The surface this antibody covered in the models was a patch of helices, loops and a little strand on an antibiotic biosynthesis monooxygenase from Chitinibacteraceae. It mixed charged and polar side chains with hydrophobic ones.

Target sequence: MTSSTVAKPDIPAATQGAVFRVDQFVVPNAVLPAFMKQVRRIDALLHEMPGCEQNLVLTRAHDADTTRVLTLVQWQSQTAMVVARDFVQQIYAAEGFAPPAFIQQLGVVADFGVFGVA

The binder was an antibody Fv, with a heavy chain (HC) and a light chain (LC), each numbered sequentially rather than by an antibody scheme.

Starting design: VH: EVQLVESGGGLVKPGGSLRLSCAASGFTFSDKQMNWVRQAPGKGLEWVGRIWSKLLNYPTDYAAPVKGRFTISRDDSKNTLYLQMNSLKSEDTAVYYCTTELKERGSGTRFVYWGQGTLVTVSS VL: QSVLTQPPSVSGAPGQRVTISCTGSSSNIGGIDSVYWYQQLPGTAPKLIIYGNNKRLSGVPDRFSASKSGPSASLAITGLQAEDEADYYCQSYDYSDGVKTVFGTGTKVTVL

This is the structural model for those sequences.
């Protein structure tokens, strides 16, 4: 669910400071309920963070046996995003939850992205 | 309807202690961060501190002038926010407000709600 | 402790435009890119009128507008009316030492 940052897209910025975290997942339908439980939990946590301007969880069919899940979080700034990441990682550590292992065990293919506004 | 009602203000001598309460209704209290903000007579707004929600396991943040002297807590079963103020100083004299920020899903519209405030006077 | 600097007062005749500046730093307005504005009428609690730098809440007249550039923000009131006489505060988050909230020093708007 959480991961490292990636390169900024090549689009002119319209709003300075704002950062978008956009992650995409291809999820086997058989494990979609388990995956979505964690996605909705983190979405609810991020919703309460002071730097979170908007957050969405979107889905569409990918193929007969998989679903594409897209998560979007608009942050006021990169600093706000980093602060939120640190809080989430502390919660995960206290629970013994390891997102990379969870994703791998479910056979989810993930693409993580940090974007600026063009 | 969101309501926040502070209580517990009064007159106290320097070095004394006082506990303020804020009764909340009209929203899911356990889901929301809660803040204390104060305003000295004739002066501006000054943030005192914050307690985060159950979702984040209740971390707290404090303004420098009160850190170590003030403690914010909450009881989600009673929908109540608290401010314990110890080692009070004359510069702590103010109206104390509790506040919360709600964010509408979808639109991202923010609403900030304030109580009526409770006066704390620290005087010899 | 960080504060956001505002002029202590501004004044204008009815129908005129007044502006209120709010200057912070890279650890707040300059880095956060989300400024709140509050109106406080005498004897009342503050009321949020603008969030997200420039987004008016429902019921706030369109003569209120705001903008942000770097560490500075501005609130403008056009068509100044007697009921606009109040204290105005900007607010931001500040990440210099944990996650804090900082308010501006406040501006009294006087309608002449």
């Amino acid at each position: 669910m959480t991961s490292s940052t990636v390169a900024k897209p090549d689009i002119p910025a319209a709003t300075q400071g704002a950062v978008f975290r956009v992650d995409q997942f291809v999820v086997p339908n058989a494990v979609l309920p388990a995956f979505m439980k964690q996605v909705r939990r983190i979405d609810a946590l991020l919703h309460e963070m002071p730097g979170c301007e908007q957050n969405l969880v979107l889905t569409r069919a990918h193929d007969a046996d998989t679903t594409r899940v897209l998560t979007l979080v608009q942050w006021q700034s990169q600093t706000a995003m980093v602060v939120a990441r640190d809080f989430v990682q502390q919660i995960y550590a206290a629970e013994g939850f390891a997102p990379p292992a969870f994703i791998q065990q479910l056979g989810v293919v993930a693409d993580f992205g940090v974007f600026g506004v063009a | 309807e969101v309501q926040l009602v502070e209580s517990g203000g009064g007159l106290v001598k320097p070095g004394g202690s006082l506990r303020l309460s804020c009764a909340a209704s009209g929203f899911t209290f356990s889901d929301k961060q809660m803040n204390w903000v104060r305003q000295a007579p004739g002066k501006g707004l000054e943030w005192v501190g914050r307690i985060w929600s159950k979702l984040l396991n209740y971390p707290t943040d404090y303004a420098a002038p009160v850190k170590g002297r003030f403690t914010i807590s909450r009881d989600d079963s009673k929908n109540t926010l608290y401010l314990q103020m110890n080692s009070l100083k004359s510069e702590d004299t103010a109206v104390y407000y509790c506040t919360t920020e709600l964010k509408e899903r979808g639109s991202g519209t923010r609403f900030v709600y304030w109580g009526q405030g409770t006066l704390v006077t620290v005087s010899s | 402790q960080s504060v956001l600097t505002q002029p202590p007062s501004v004044s204008g005749a009815p129908g005129q435009r007044v502006t209120i500046s709010c200057t912070g730093s890279s650890s707040n307005i300059g880095g956060i890119d989300s400024v709140y504005w509050y109106q406080q009428l005498p004897g009342t609690a503050p009321k949020l009128i603008i969030y997200g730098n420039n987004k008016r809440l429902s019921g706030v007249p369109d003569r209120f507008s705001a903008s942000k550039s770097g560490p500075s923000a501005s609130l403008a009131i056009t068509g100044l009316q007697a009921e606009d006489e109040a204290d105005y505060y900007c607010q931001s988050y500040d990440y210099s030492d944990g996650v804090k909230t900082v308010f501006g020093t406040g501006t009294k708007v006087t309608v002449l």

Every structure here, and every gain, loss or tie, was a computational estimate rather than a measurement. Residues marked HC or LC belong to the binder, and all others to the target.

The first variant changed Y to R at LC position 95, in CDR-L3, where the tyrosine lay against T79, A80 and V83 on a target helix. This was predicted to be strongly deleterious, and the complex could not be modelled with confidence. A charged side chain probably made a poor partner for that largely nonpolar surface.

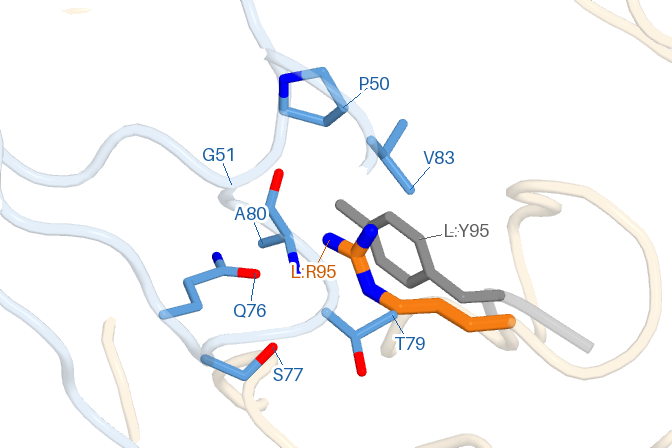
Y to R at LC 95, overlaid on the earlier pose near target T79, A80 and V83, with the old side chain gray, the new one orange and target residues blue. Each close-up shows one of several predicted models, with close polar atoms joined by dashes; some don't hold up in repeat predictions, and the text doesn't count them.

The next paired D to G at HC position 31 with Y to T at LC position 93. The aspartate had only grazed E48, while the tyrosine rested on P50. The pair was predicted to be neutral. The glycine stayed marginal, the threonine hydrogen-bonded to Q76, and LC D33 reached A18. New polar contacts may have offset the loss of the ring.

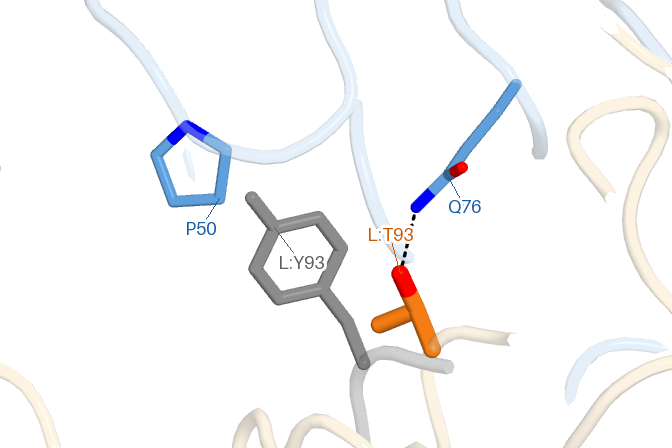
Y to T at LC 93, with target P50 and Q76.

Changing Y to F at LC position 95 removed just the hydroxyl from the ring beside T79, A80 and V83. Predicted binding was about the same. The phenylalanine met P50 and V83, suggesting that nonpolar contact mattered more here than the hydroxyl.

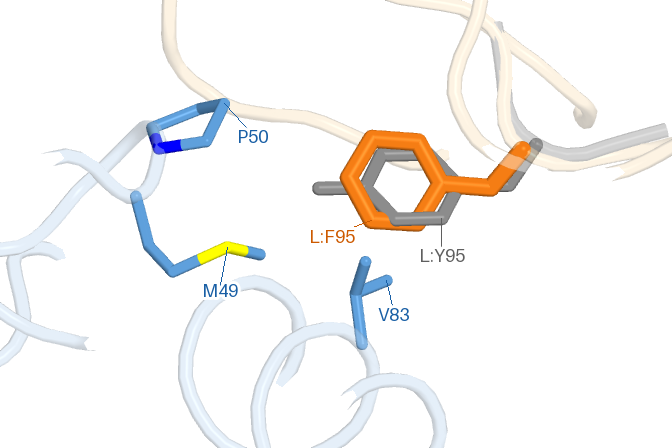
Y to F at LC 95 with target M49, P50 and V83, the old binder overlaid on the new pose.

In CDR-H3, R to L at HC position 105 replaced an arginine that formed a salt bridge with D43 and leaned on H47. The edit was predicted to diminish binding. Leucine hardly reached H47 and could not pair with D43, so the arginine's length and charge both appeared useful.

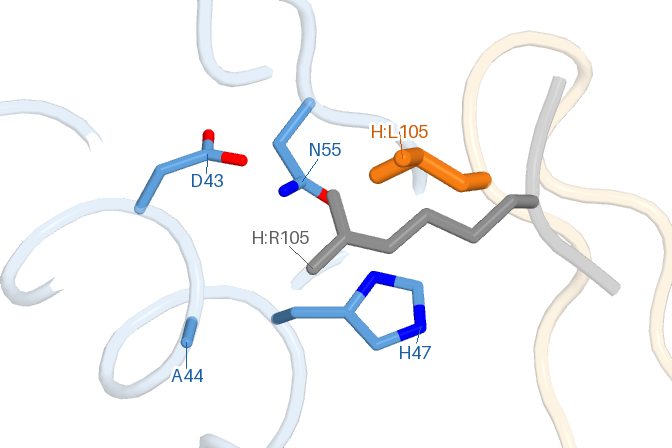
R to L at HC 105, with target D43, A44, H47 and N55.

Another variant combined K to Y at HC position 32 with Y to W at LC position 95, altering the salt bridge to E48 and the contact with T79, A80 and V83. It was predicted to be deleterious. No reliable pose emerged, leaving it unclear whether the lost charge, the larger ring or both were responsible.

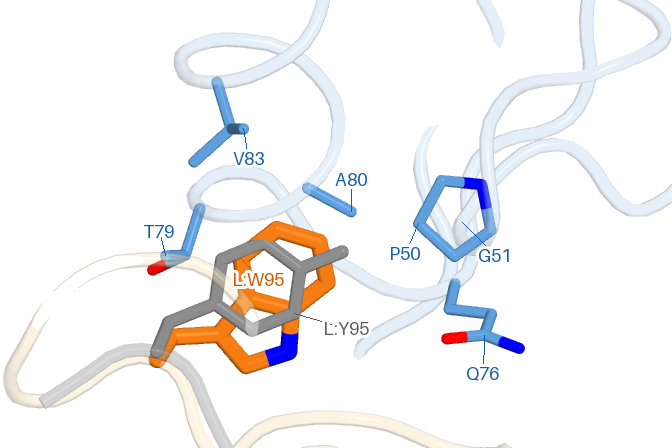
Y to W at LC 95, overlaid on the earlier pose near target P50, T79, A80 and V83.

Y to F at LC position 95 then returned alongside I to V at LC position 32, where the isoleucine had packed against Q76. The predicted effect was neutral, leaving the starting design as the current lead. Phenylalanine kept V83 while valine made no lasting contact, so the isoleucine's contribution was probably modest.

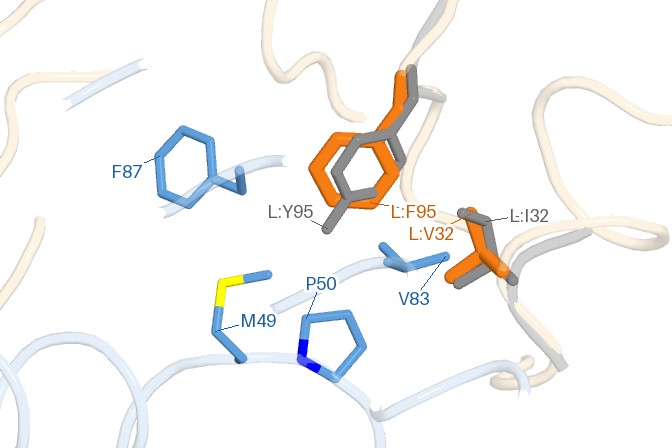
Y to F at LC 95 and I to V at LC 32 with target M49, P50, V83 and F87, the old binder overlaid on the new pose.

In CDR-H2, L to I at HC position 56 reshaped a side chain that touched L45 and M49. This was predicted to boost binding, and the variant became the current lead. Isoleucine kept L45 and exchanged M49 for F87 and I91, bridging two target helices. HC W52 also reached L45, and HC Q33 and HC L55 made backbone hydrogen bonds with E48 and R41, although HC K32 lost its salt bridge. Since the two side chains are isomers, the gain likely came from shape: branching nearer the backbone seemed to seat the loop better.

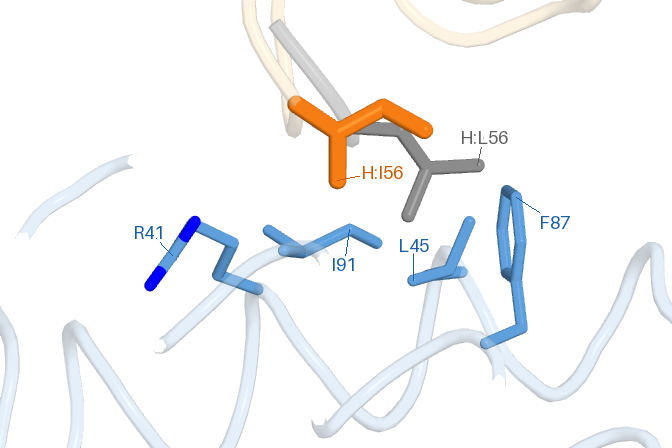
L to I at HC 56 with target R41, L45, F87 and I91, the old binder overlaid on the new pose.

On that background came I to F at HC position 56 and Y to W at LC position 93, enlarging the residues against the L45, F87 and I91 cluster and against P50. Together they were predicted to be deleterious. Tryptophan stayed on P50, phenylalanine added E48 and M49, and salt bridges to E48 and E53 returned. However, the contacts just gained by HC Q33, W52 and L55 vanished. Extra bulk may have displaced the loops, though neither edit could be blamed individually.

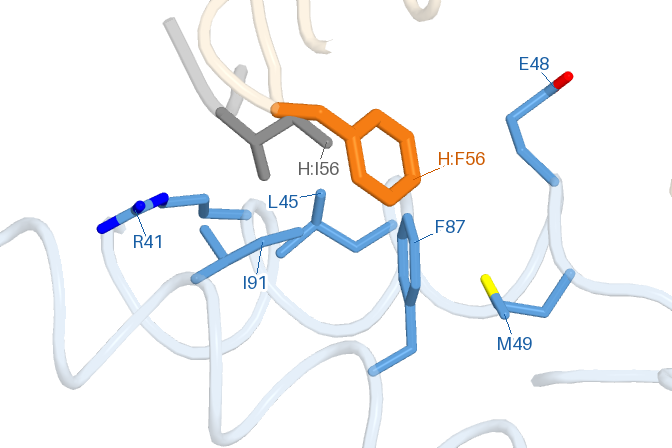
I to F at HC 56, with target L45, E48, M49, F87 and I91.

Next were L to I at HC position 55 and I to R at LC position 32. The leucine lay against R41 and A44, with a backbone hydrogen bond to R41, and the isoleucine by now only brushed P50 and V83. This variant was predicted to diminish binding. HC I55 shifted to A44 and L45, while LC R32 hydrogen-bonded to Q76. Losing R41 was a plausible cost, but the arginine may also have contributed.

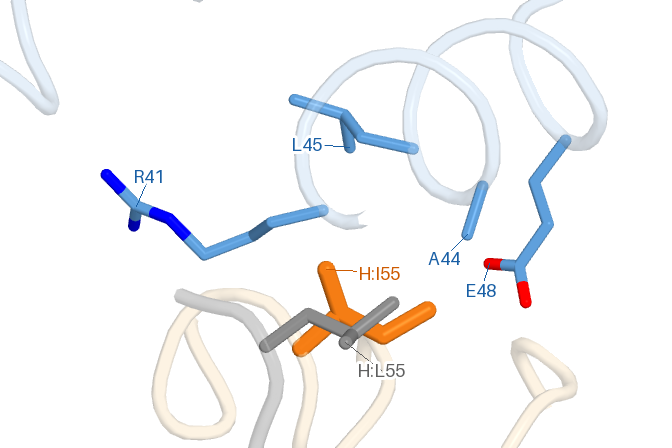
L to I at HC 55, with target R41, A44, L45 and E48.

A single edit, L to F at HC position 55, put a ring at the same R41 and A44 site. It was predicted to be neutral. Phenylalanine preserved both the packing and the backbone hydrogen bond, suggesting there was room for a larger residue but little reward for it.

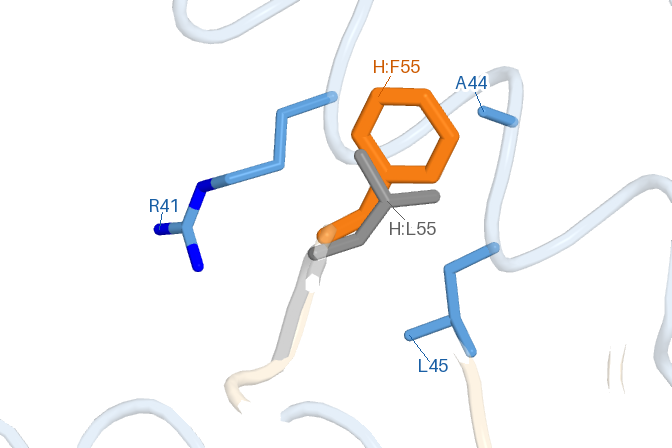
L to F at HC 55, with target R41, A44 and L45.

R to L at HC position 110 was tried with I to L at LC position 32. The arginine had hydrogen-bonded to the C52 backbone, and the isoleucine had skimmed P50 and V83. Predicted binding hardly moved. Neither leucine made a firm contact, while HC K32 regained E48 and LC V99 met P50. The arginine's bond was apparently dispensable, or compensated elsewhere.

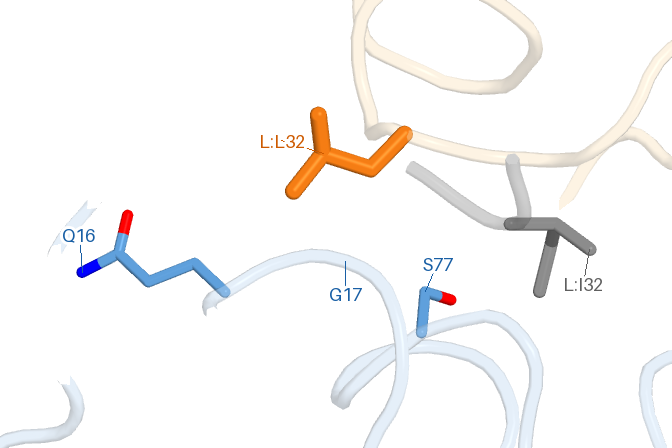
I to L at LC 32 with target Q16, G17 and S77, the old binder overlaid on the new pose.

The following variant carried K to Y at HC position 32, now only loosely near E48, and L to I at HC position 102, which had no stable target contact. It was predicted to be deleterious. The contacts were essentially unchanged and did not explain the result.

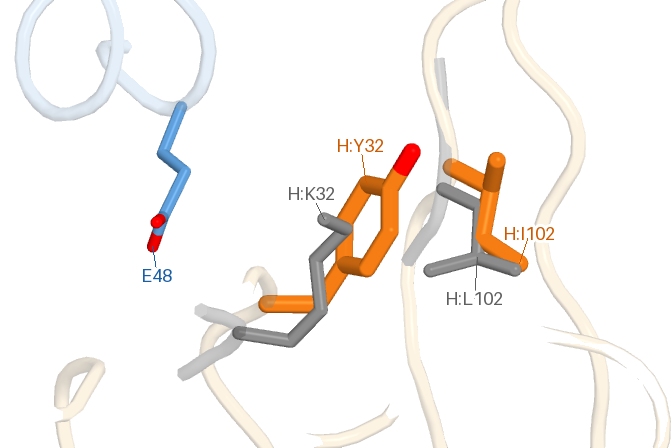
K to Y at HC 32 and L to I at HC 102, with target E48.

Back in CDR-L3, Y to L at LC position 95 accompanied V to I at LC position 99. The tyrosine sat on V83, and the valine had no consistent hold on the target. The pair was predicted to be beneficial and was carried forward in the current lead. Leucine retained V83, LC I99 reached P50, V83 and F87, and LC I32 settled against P50 and A80. The two aliphatic side chains probably filled this hydrophobic surface better, though their separate contributions were unknown.

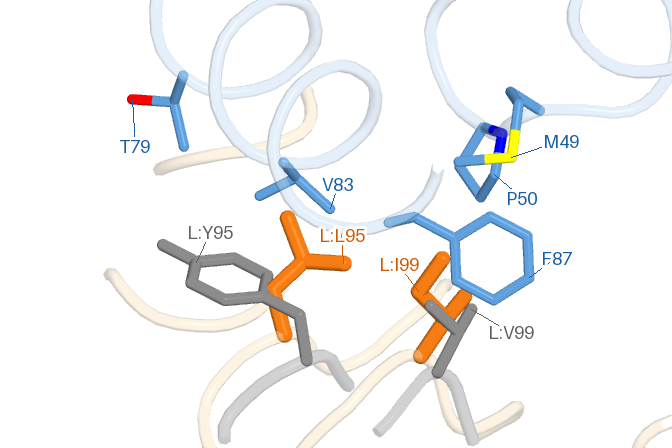
V to I at LC 99 and Y to L at LC 95, with target M49, P50, T79, V83 and F87.

Then came S to D at LC position 34 and N to K at LC position 53. The serine had made slight contact with Q76, and the asparagine had no regular partner. These edits were predicted to boost binding, and both joined the current lead. The aspartate hydrogen-bonded to the G51 backbone and to Q76, while the lysine stayed out of the interface. The new bonds may have outweighed the aspartate's closeness to the like-charged E53 and the loss of the bond from HC R110 to C52, but an indirect role for the lysine could not be excluded.

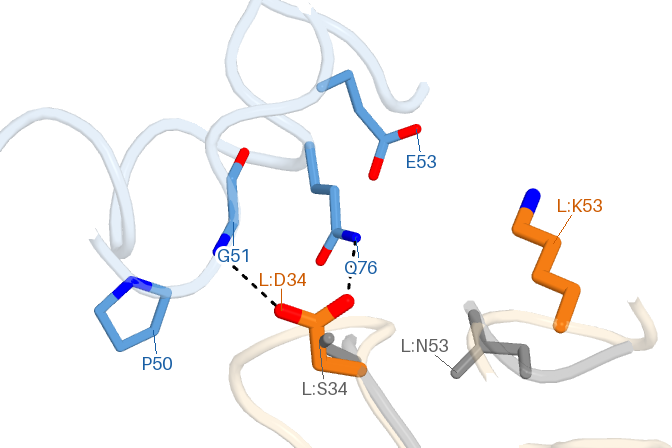
S to D at LC 34 and N to K at LC 53, with target P50, G51, E53 and Q76.

P to D at HC position 59 was combined with I to L at LC position 32. The proline lightly touched I91, and the isoleucine hovered near P50, Q76, S77 and A80. The variant was predicted to be strongly deleterious. The aspartate found no partner and the leucine remained peripheral, while HC W52 lost L45 and HC L55 lost A44 and its bond to R41. Replacing the rigid proline may have unsettled CDR-H2, although the edit was never tested alone.

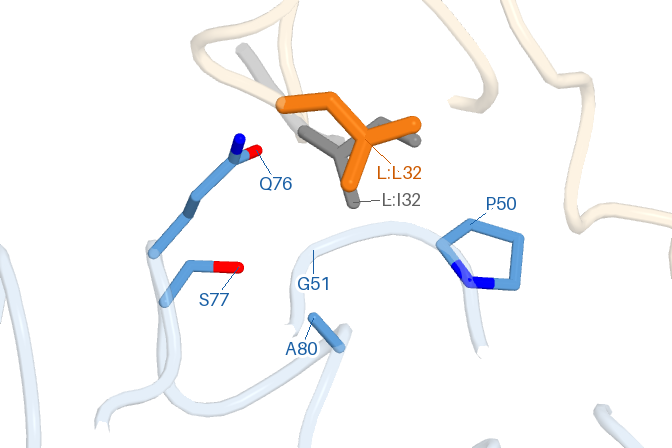
I to L at LC 32, with target P50, G51, Q76, S77 and A80.

The best design overall carried L to I at HC 56, plus S to D at LC 34, N to K at LC 53, Y to L at LC 95 and V to I at LC 99. It was predicted to bind far better than the start, with a confidently modelled interface.

Final design: VH: EVQLVESGGGLVKPGGSLRLSCAASGFTFSDKQMNWVRQAPGKGLEWVGRIWSKLINYPTDYAAPVKGRFTISRDDSKNTLYLQMNSLKSEDTAVYYCTTELKERGSGTRFVYWGQGTLVTVSS VL: QSVLTQPPSVSGAPGQRVTISCTGSSSNIGGIDDVYWYQQLPGTAPKLIIYGKNKRLSGVPDRFSASKSGPSASLAITGLQAEDEADYYCQSYDLSDGIKTVFGTGTKVTVL

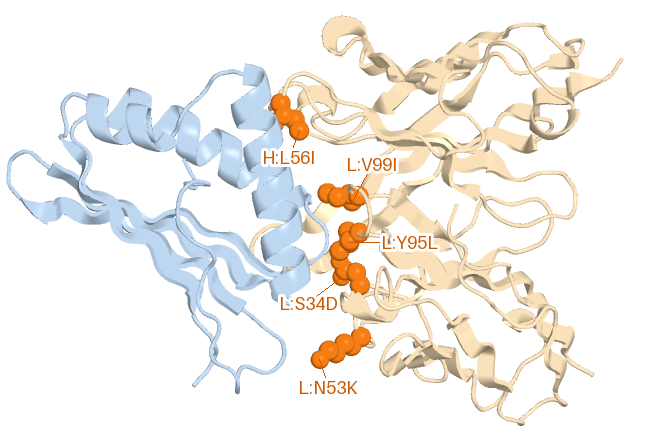
The whole final complex, with the target pale blue, the binder pale orange and side chains that differ from the start as orange spheres.

For this target, the predictions favored well-fitted hydrophobic residues over L45, M49, P50, V83, F87 and I91: isoleucine at HC 56 beside HC W52, and leucine at LC 95 together with isoleucine at LC 99. Leucine or phenylalanine at HC 55 held R41 and A44. Around that core, they favored arginine at HC 105 for D43 and a design with aspartate at LC 34 for G51 and Q76. HC Q33 and HC K103 supplied further hydrogen bonds to E48, H47 and C52, but were never varied.

The clearest things to avoid, by these predictions, were arginine at LC 95 and leucine at HC 105. Paired edits also cast suspicion on tryptophan at LC 93 or 95, phenylalanine at HC 56, isoleucine at HC 55, tyrosine at HC 32 and replacing the proline at HC 59. Side chains that fitted the surface while preserving their neighbors' contacts were expected to do more than added bulk.